# Side-chain review of a minibinder for a Marinilabiliaceae thiamine-binding domain protein

This site asked a binder to cover the exposed face of a β-sheet, where aliphatic and aromatic side chains lie among lysines and glutamines. Burying the nonpolar patches meant also accommodating polar neighbours that would otherwise face water. The target was a thiamine-binding protein domain-containing protein from Marinilabiliaceae, and the binder was a 91-residue minibinder. All structures and outcomes here were computed, and none was measured.

Target sequence: MDFLNKNKVNVAVQVLPVSKSKESYDLVDRAIEAIEKSGVKYVVTPFETVMEGQYDDLMKVVKEVQDVCYDSGAEKLMCYVKIQSVAHVDVTIDDKIAKYSE

Starting binder: GSLEKLSAEQAGFLFDMGPEEQLADAIQKLRASLSFLENDEDADKMEGLMEEHREAIAELEEALENGEDVDVEEVIERVLSLERKFVRALQ

Computed backbone of the complex, before any changes:
Amino acid sequence: MDFLNKNKVNVAVQVLPVSKSKESYDLVDRAIEAIEKSGVKYVVTPFETVMEGQYDDLMKVVKEVQDVCYDSGAEKLMCYVKIQSVAHVDVTIDDKIAKYSE
Amino acid sequence: GSLEKLSAEQAGFLFDMGPEEQLADAIQKLRASLSFLENDEDADKMEGLMEEHREAIAELEEALENGEDVDVEEVIERVLSLERKFVRALQ
Repeated sequence: MDFLNKNKVNVAVQVLPVSKSKESYDLVDRAIEAIEKSGVKYVVTPFETVMEGQYDDLMKVVKEVQDVCYDSGAEKLMCYVKIQSVAHVDVTIDDKIAKYSE
Repeated sequence: GSLEKLSAEQAGFLFDMGPEEQLADAIQKLRASLSFLENDEDADKMEGLMEEHREAIAELEEALENGEDVDVEEVIERVLSLERKFVRALQ
């Protein structure tokens, strides 16, 4: 298949949804709920939610969080995506956190 | 834990981003937000906010170009503040 699905990657997603009827934080909460329901491993940061898993799985979740914002009342959306991958090596959240906790 | 919240410092570690990379990332976010504001139908009503973005971008770009030491936490807080204003202005 392809290089990006052989090992785990990290994908960060941030949505800045705009709605006349809903507060942005409500739509962001719906996006985070979608990430949780997907079953992927994730952590929340001040800007974004960082996900860990197979590339294709994570990119489907990136689309779903945007879909959920629009389905919940968003009219405009800015979505930022950041991807980290390493050839032949899993990129994991726990390794990063453990490394810098020393 | 999948439900944990990270501090801004911890979040910087997740992508192996040093201060220079985090500064570049912040600049890219602000430029995207500025472009969004400039193309909005109510852009004329948001001139002050657009100028705040331009000033922030200019200051961060100068710091990046000159290799200045920056307080990454202050940069992150500045970007978050502008993002909140961005959402409010477009609502």

In the starting model, a short binder strand paired with target Val44, and the first helix set Leu14 and Phe15 against target Val50. The second helix crossed target Met78 and Tyr80, while the fourth covered target Phe47, Leu16 and Val18. Each mutant was made from, and compared with, the best design so far, called the template.

## Phenylalanine 13 to tyrosine

Changing phenylalanine 13 to tyrosine in the first helix was predicted to be neutral. Either ring rested against target Tyr100, and the added hydroxyl found no partner. Elsewhere, binder Lys29 lost its salt bridge to target Glu48. The template kept phenylalanine.

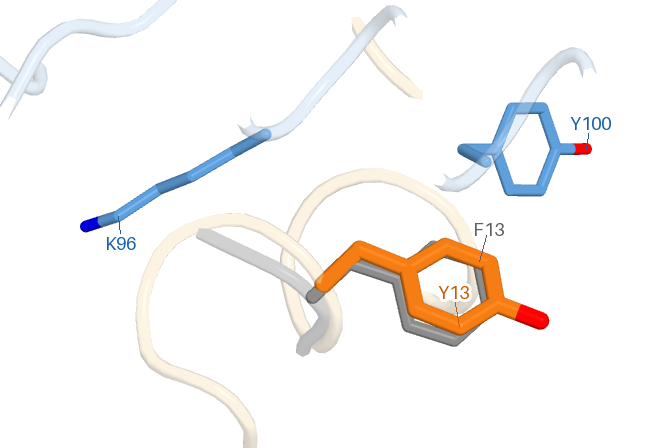
Phenylalanine 13 (gray) to tyrosine (orange), with target Lys96 and Tyr100 in blue. In every panel, a dashed line is a polar contact in that particular model; only those that persist from model to model count as bonds in the text.

## Glutamate 4 to phenylalanine and leucine 14 to isoleucine

Predicted affinity held steady when glutamate 4 to phenylalanine was combined with leucine 14 to isoleucine. In the strand, Phe4 preserved the backbone hydrogen bond to target Val44 and added contact with Val43. Ile14 stayed on target Val50 but traded packing against Ile93 and Ile97 for Lys96. A gain may have offset a loss, or both may have mattered little. Neither mutation was kept.

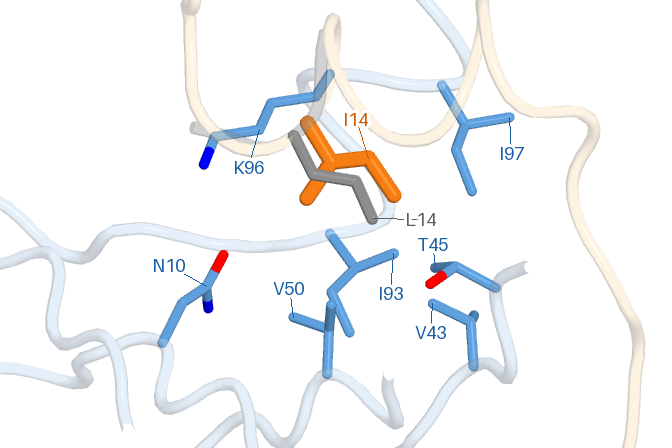
Leucine 14 to isoleucine, among target Val50, Ile93, Lys96 and Ile97.

## Leucine 90 to isoleucine

Mutating leucine 90 to isoleucine, at the end of the fourth helix, had a negative predicted effect. Leucine had lain against target Val18, but the mutant could not be placed reliably, so its contacts offered no explanation. Isoleucine's β-branch may have suited this helical position less well. Leucine stayed.

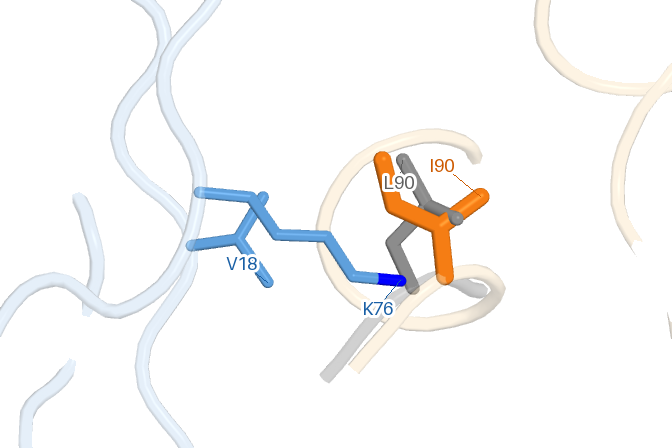
Leucine 90 to isoleucine, with target Val18 and Lys76.

## Glutamate 83 to glutamine

The fourth-helix mutation of glutamate 83 to glutamine was predicted to be beneficial. Both residues hydrogen-bonded to target Gln14 and lay against Leu16, and binder Lys29 now also reached target Phe47. An amide costs less to remove from water than a carboxylate, which probably mattered beside a leucine. This mutant became the template.

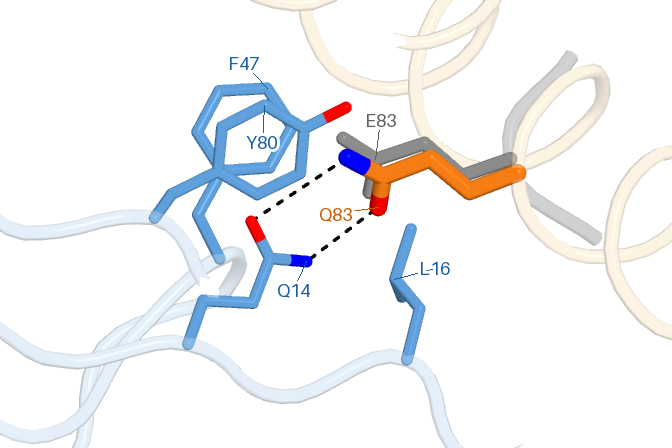
Glutamate 83 to glutamine, near target Gln14, Leu16, Phe47 and Tyr80.

## Glutamate 4 to serine

Changing glutamate 4 to serine was predicted to be harmless. The backbone hydrogen bond to target Val44 gave way to a glancing contact, suggesting that this end of the binder strand could loosen at little cost. The template was unchanged.

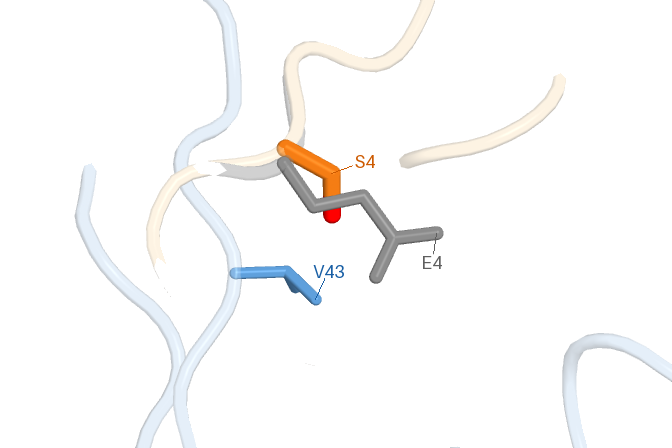
Glutamate 4 to serine, beside target Val43.

## Glutamine 83 to leucine

Mutating glutamine 83 to leucine left predicted affinity about the same. Leucine gave up the hydrogen bond to target Gln14 but remained on Leu16, where binder Val87 joined it. This fitted the idea that shedding the charge mattered more here than the hydrogen bond. Glutamine was retained.

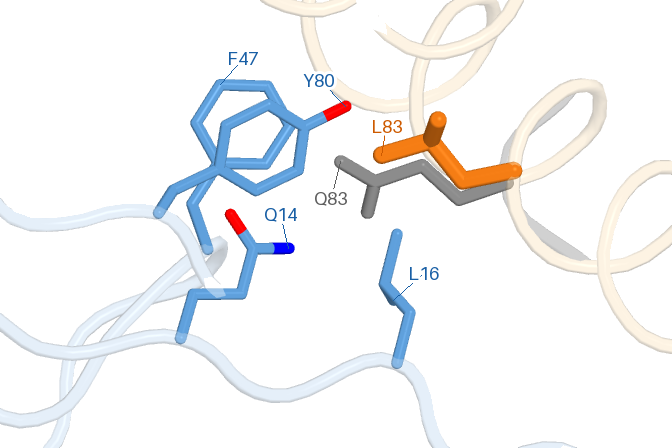
Glutamine 83 to leucine, with target Gln14, Leu16, Phe47 and Tyr80.

## Phenylalanine 36 to tryptophan and arginine 88 to lysine

Predicted affinity increased with phenylalanine 36 to tryptophan and arginine 88 to lysine. On the second helix, Phe36 had covered target Met78, and the larger indole extended to Leu77. On the fourth, Lys88 only grazed target Glu23, where arginine had made no lasting contact.

Binder Met17, Ala32 and Val87 also gained packing, although the salt bridge from binder Asp25 to target Lys82 was lost. Broader nonpolar coverage was a plausible cause, but neither mutation was tested alone. Both entered the template.

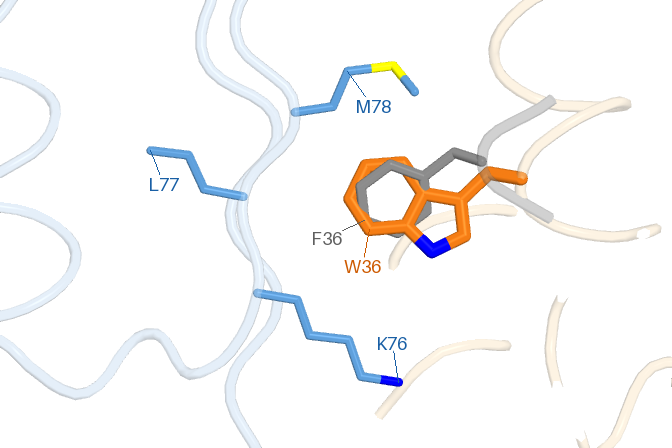
Phenylalanine 36 to tryptophan, beside target Lys76, Leu77 and Met78.

## Leucine 14 to isoleucine and lysine 29 to valine

Together, leucine 14 to isoleucine and lysine 29 to valine were predicted to be deleterious. Ile14 again lost target Ile93. On the second helix, valine still met target Tyr80 but lacked lysine's reach to Gln14 and Phe47. Because Ile14 had been tolerated in another pair, suspicion fell on Val29, without proof. Neither was adopted.

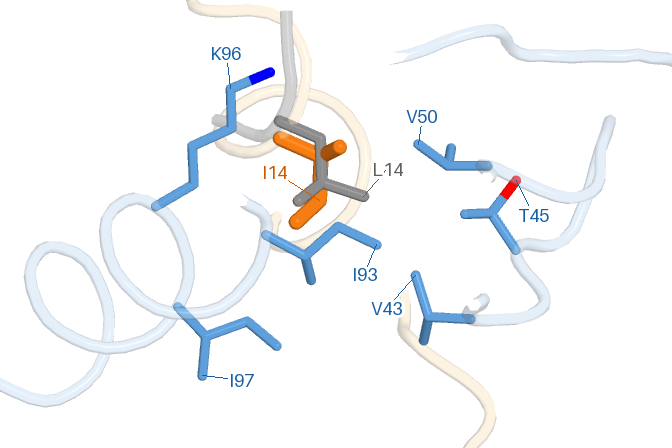
Leucine 14 to isoleucine, near target Val50, Ile93, Lys96 and Ile97.

## Leucine 6 to lysine and glutamine 83 to isoleucine

The predicted effect of leucine 6 to lysine with glutamine 83 to isoleucine was strongly negative. Leu6 had nestled against target Val43 and Ile97 while pairing its backbone with Val44. Lysine held none of these contacts, and binder Leu3 and Glu4 also lost their hold on target Tyr42 and Val44. Binder Ile83 stayed on target Leu16 and exchanged the Gln14 hydrogen bond for contact with Phe47.

A charge in a nonpolar niche probably dislodged the strand, though the isoleucine may have contributed. The pair was dropped.

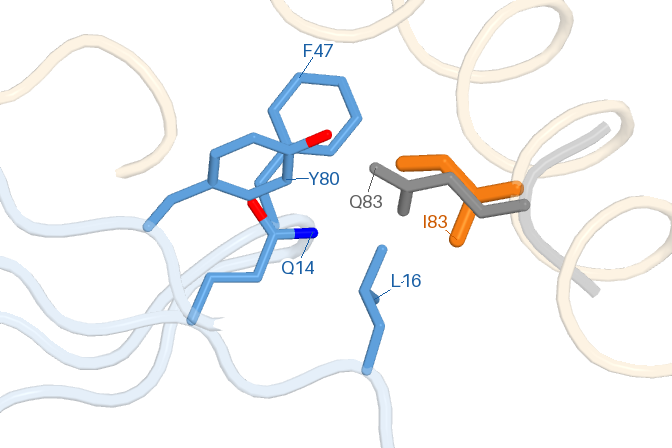
Glutamine 83 to isoleucine, among target Gln14, Leu16, Phe47 and Tyr80.

## Valine 79 to tryptophan

Predicted affinity decreased sharply on changing valine 79 to tryptophan in the fourth helix. The indole kept valine's contact with target Phe47 and added Gln14, yet binder Leu3, Glu4 and Leu6 lost contacts along target Tyr42 to Val44. The extra bulk may have shifted the whole binder at the strand's expense. The template kept valine.

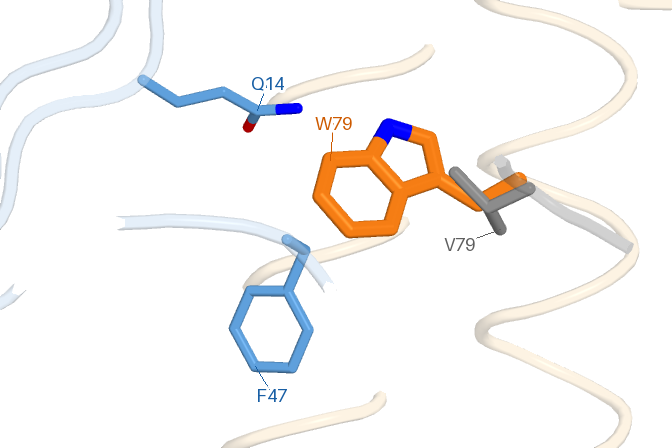
Valine 79 to tryptophan, with target Gln14 and Phe47.

## Leucine 90 to lysine

Mutating leucine 90 to lysine was predicted to be very harmful. Lysine preserved the contact with target Val18 and the backbone hydrogen bond to target Lys76, but brought its positive charge close to that of Lys76. Repulsion was a likely cause, and the salt bridge from binder Asp40 to the same lysine also disappeared. The mutant was set aside.

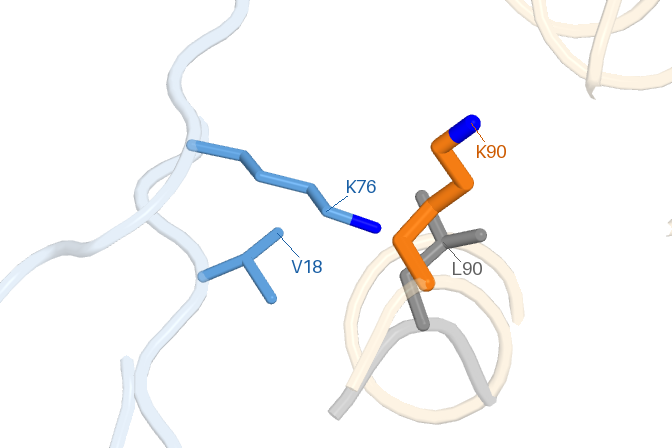
Leucine 90 to lysine, beside target Val18 and Lys76.

## Valine 79 to phenylalanine and valine 87 to glutamine

Combining valine 79 to phenylalanine with valine 87 to glutamine, both in the fourth helix, caused a large decrease in predicted affinity. Phe79 lost target Phe47 and found no stable replacement, while Gln87 kept target Leu16 but lost Val18. The backbone bond from binder Glu4 to target Val44 also broke. This resemblance to the Trp79 mutant suggested crowding, although a polar residue at 87 could have added to the cost. Both valines stayed.

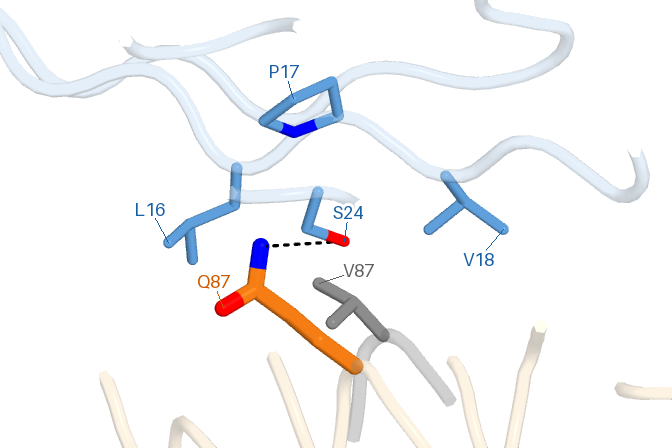
Valine 87 to glutamine, near target Leu16, Pro17, Val18 and Ser24.

## Serine 33 to threonine

Changing serine 33 to threonine in the second helix had a strongly positive predicted effect. Serine had only brushed target Met78 and Tyr80, and threonine added an equally faint contact with Leu16. Binder Asp25 regained its salt bridge to target Lys82, while binder Asp40 lost its own to Lys76. The new methyl group may have filled a small gap, but the contacts did not explain so large an effect. This mutant became the template.

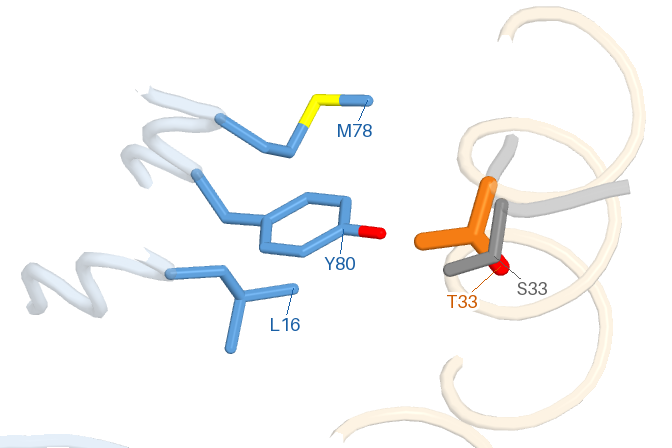
Serine 33 to threonine, with target Leu16, Met78 and Tyr80.

## Glycine 1 to histidine

At the amino terminus, glycine 1 to histidine was predicted to be neutral. Either residue merely skimmed target Glu36, so the imidazole seemed to add nothing at this edge of the site. Glycine remained.

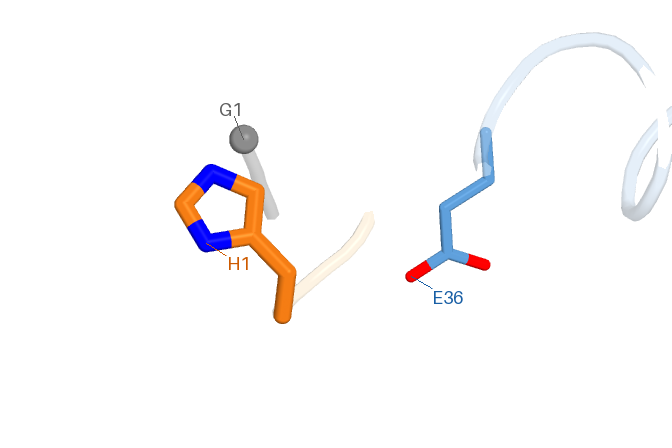
Glycine 1 to histidine near target Glu36, with the old binder superimposed on the new pose.

## Aspartate 16 to arginine and glutamine 83 to leucine

The mutant carrying aspartate 16 to arginine and glutamine 83 to leucine showed decreased predicted affinity. From the loop after the first helix, Asp16 had hydrogen-bonded to target Gln84 and formed a salt bridge with Lys96. Arginine retained only a marginal contact with Gln84. Leu83 lay against target Leu16 and Phe47 without the Gln14 bond. Since Leu83 alone had been neutral in an earlier template, the charge reversal was the likelier cause. Neither was carried forward.

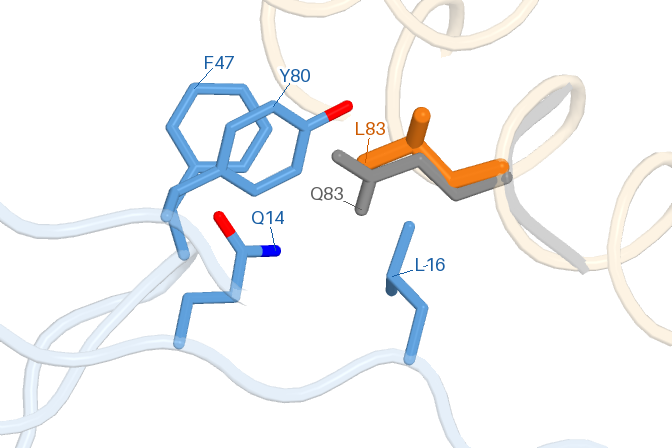
Glutamine 83 to leucine, beside target Gln14, Leu16, Phe47 and Tyr80.

## Leucine 80 to tyrosine

In the binder's fourth helix, leucine 80 to tyrosine was predicted to be harmful. Leucine had sat against target Phe47, whereas tyrosine made only light contact with Pro46 and Phe47. The rigid phenol apparently fitted this target loop less closely. The template kept leucine.

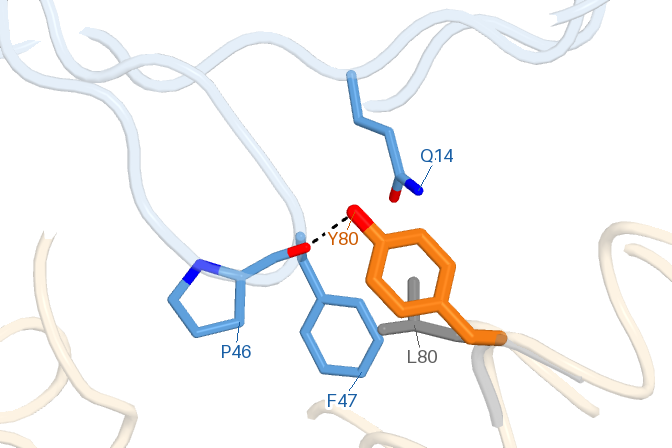
Leucine 80 to tyrosine, with target Gln14, Pro46 and Phe47.

## Methionine 17 to tryptophan and leucine 90 to tryptophan

Pairing methionine 17 to tryptophan with leucine 90 to tryptophan was predicted to be highly deleterious. Loop residue 17 leaned on target Lys82 before and after. Trp90 stayed on target Val18 but lost the backbone hydrogen bond to Lys76, and binder Val87 slipped off Val18. Crowding there would fit the poor showing of other replacements for Leu90, though Trp17 could not be cleared. Both were discarded.

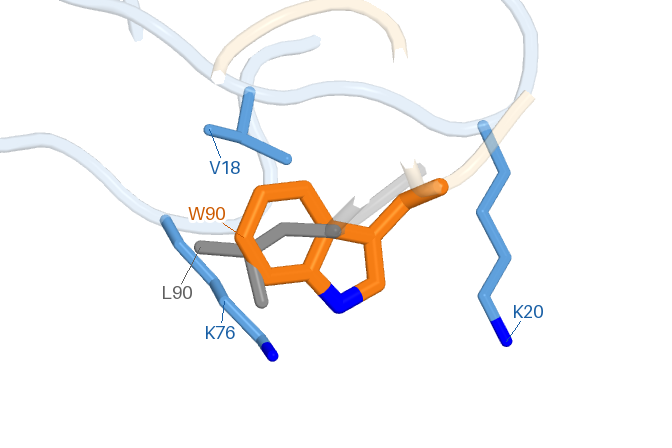
Leucine 90 to tryptophan, near target Val18, Lys20 and Lys76.

## Glutamine 10 to leucine and isoleucine 76 to phenylalanine

For glutamine 10 to leucine with isoleucine 76 to phenylalanine, the predicted effect was negative. In the first helix, Gln10 had scarcely reached target Ile97, and leucine settled against Tyr100. In the fourth, Phe76 kept target Phe47 but lost Pro46. Binder Leu6 also lost its backbone bond to target Val44. Another large ring near Phe47 may have disturbed the fit, but the mutations were not separated. The template was unchanged.

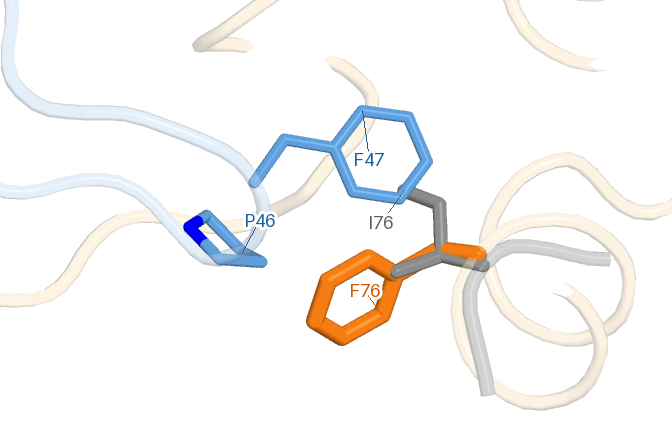
Isoleucine 76 to phenylalanine, beside target Pro46 and Phe47.

## The resulting design

The best design carried glutamate 83 to glutamine, phenylalanine 36 to tryptophan, arginine 88 to lysine and serine 33 to threonine. The predictions ranked it far above the start, and its interface was modelled with confidence.

Final binder: GSLEKLSAEQAGFLFDMGPEEQLADAIQKLRATLSWLENDEDADKMEGLMEEHREAIAELEEALENGEDVDVEEVIERVLSLQRKFVKALQ

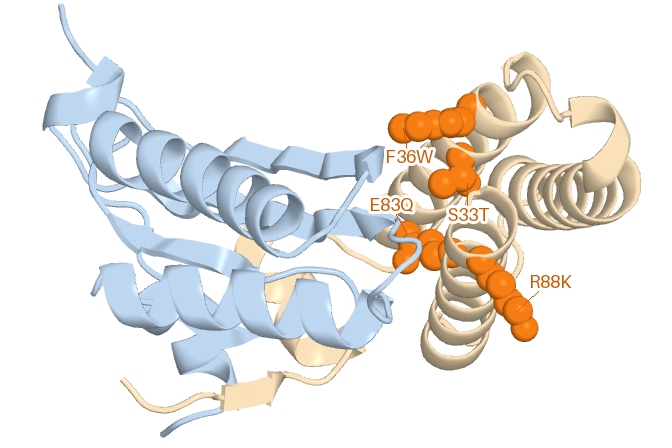
The final complex, with the target pale blue, the binder pale orange and side chains that differ from the start as orange spheres.

## What the predictions favored

The predictions favored a binder strand paired with target Val44, with nonpolar Leu6 beside it. Binder Leu14 and Phe15 covered the patch around target Val50, and an acidic residue at 16 appeared to suit target Lys96. On the second helix, the preferred set was long-reaching Lys29, threonine at 33 and a broad aromatic at 36, with the clearest evidence for threonine.

On the fourth helix, they favored the moderate aliphatic side chains Ile76, Val79 and Leu80 around target Phe47, an uncharged residue at 83 beside target Leu16, and Val87 and Leu90 over target Val18. Binder positions 1, 4 and 13 tolerated the changes tried.

The changes to avoid, some inferred only from paired mutations, were large rings around target Phe47, positive charges facing target Lys76 or Lys96, polar side chains at binder positions 6 and 87, and any of the tested replacements for binder Leu90.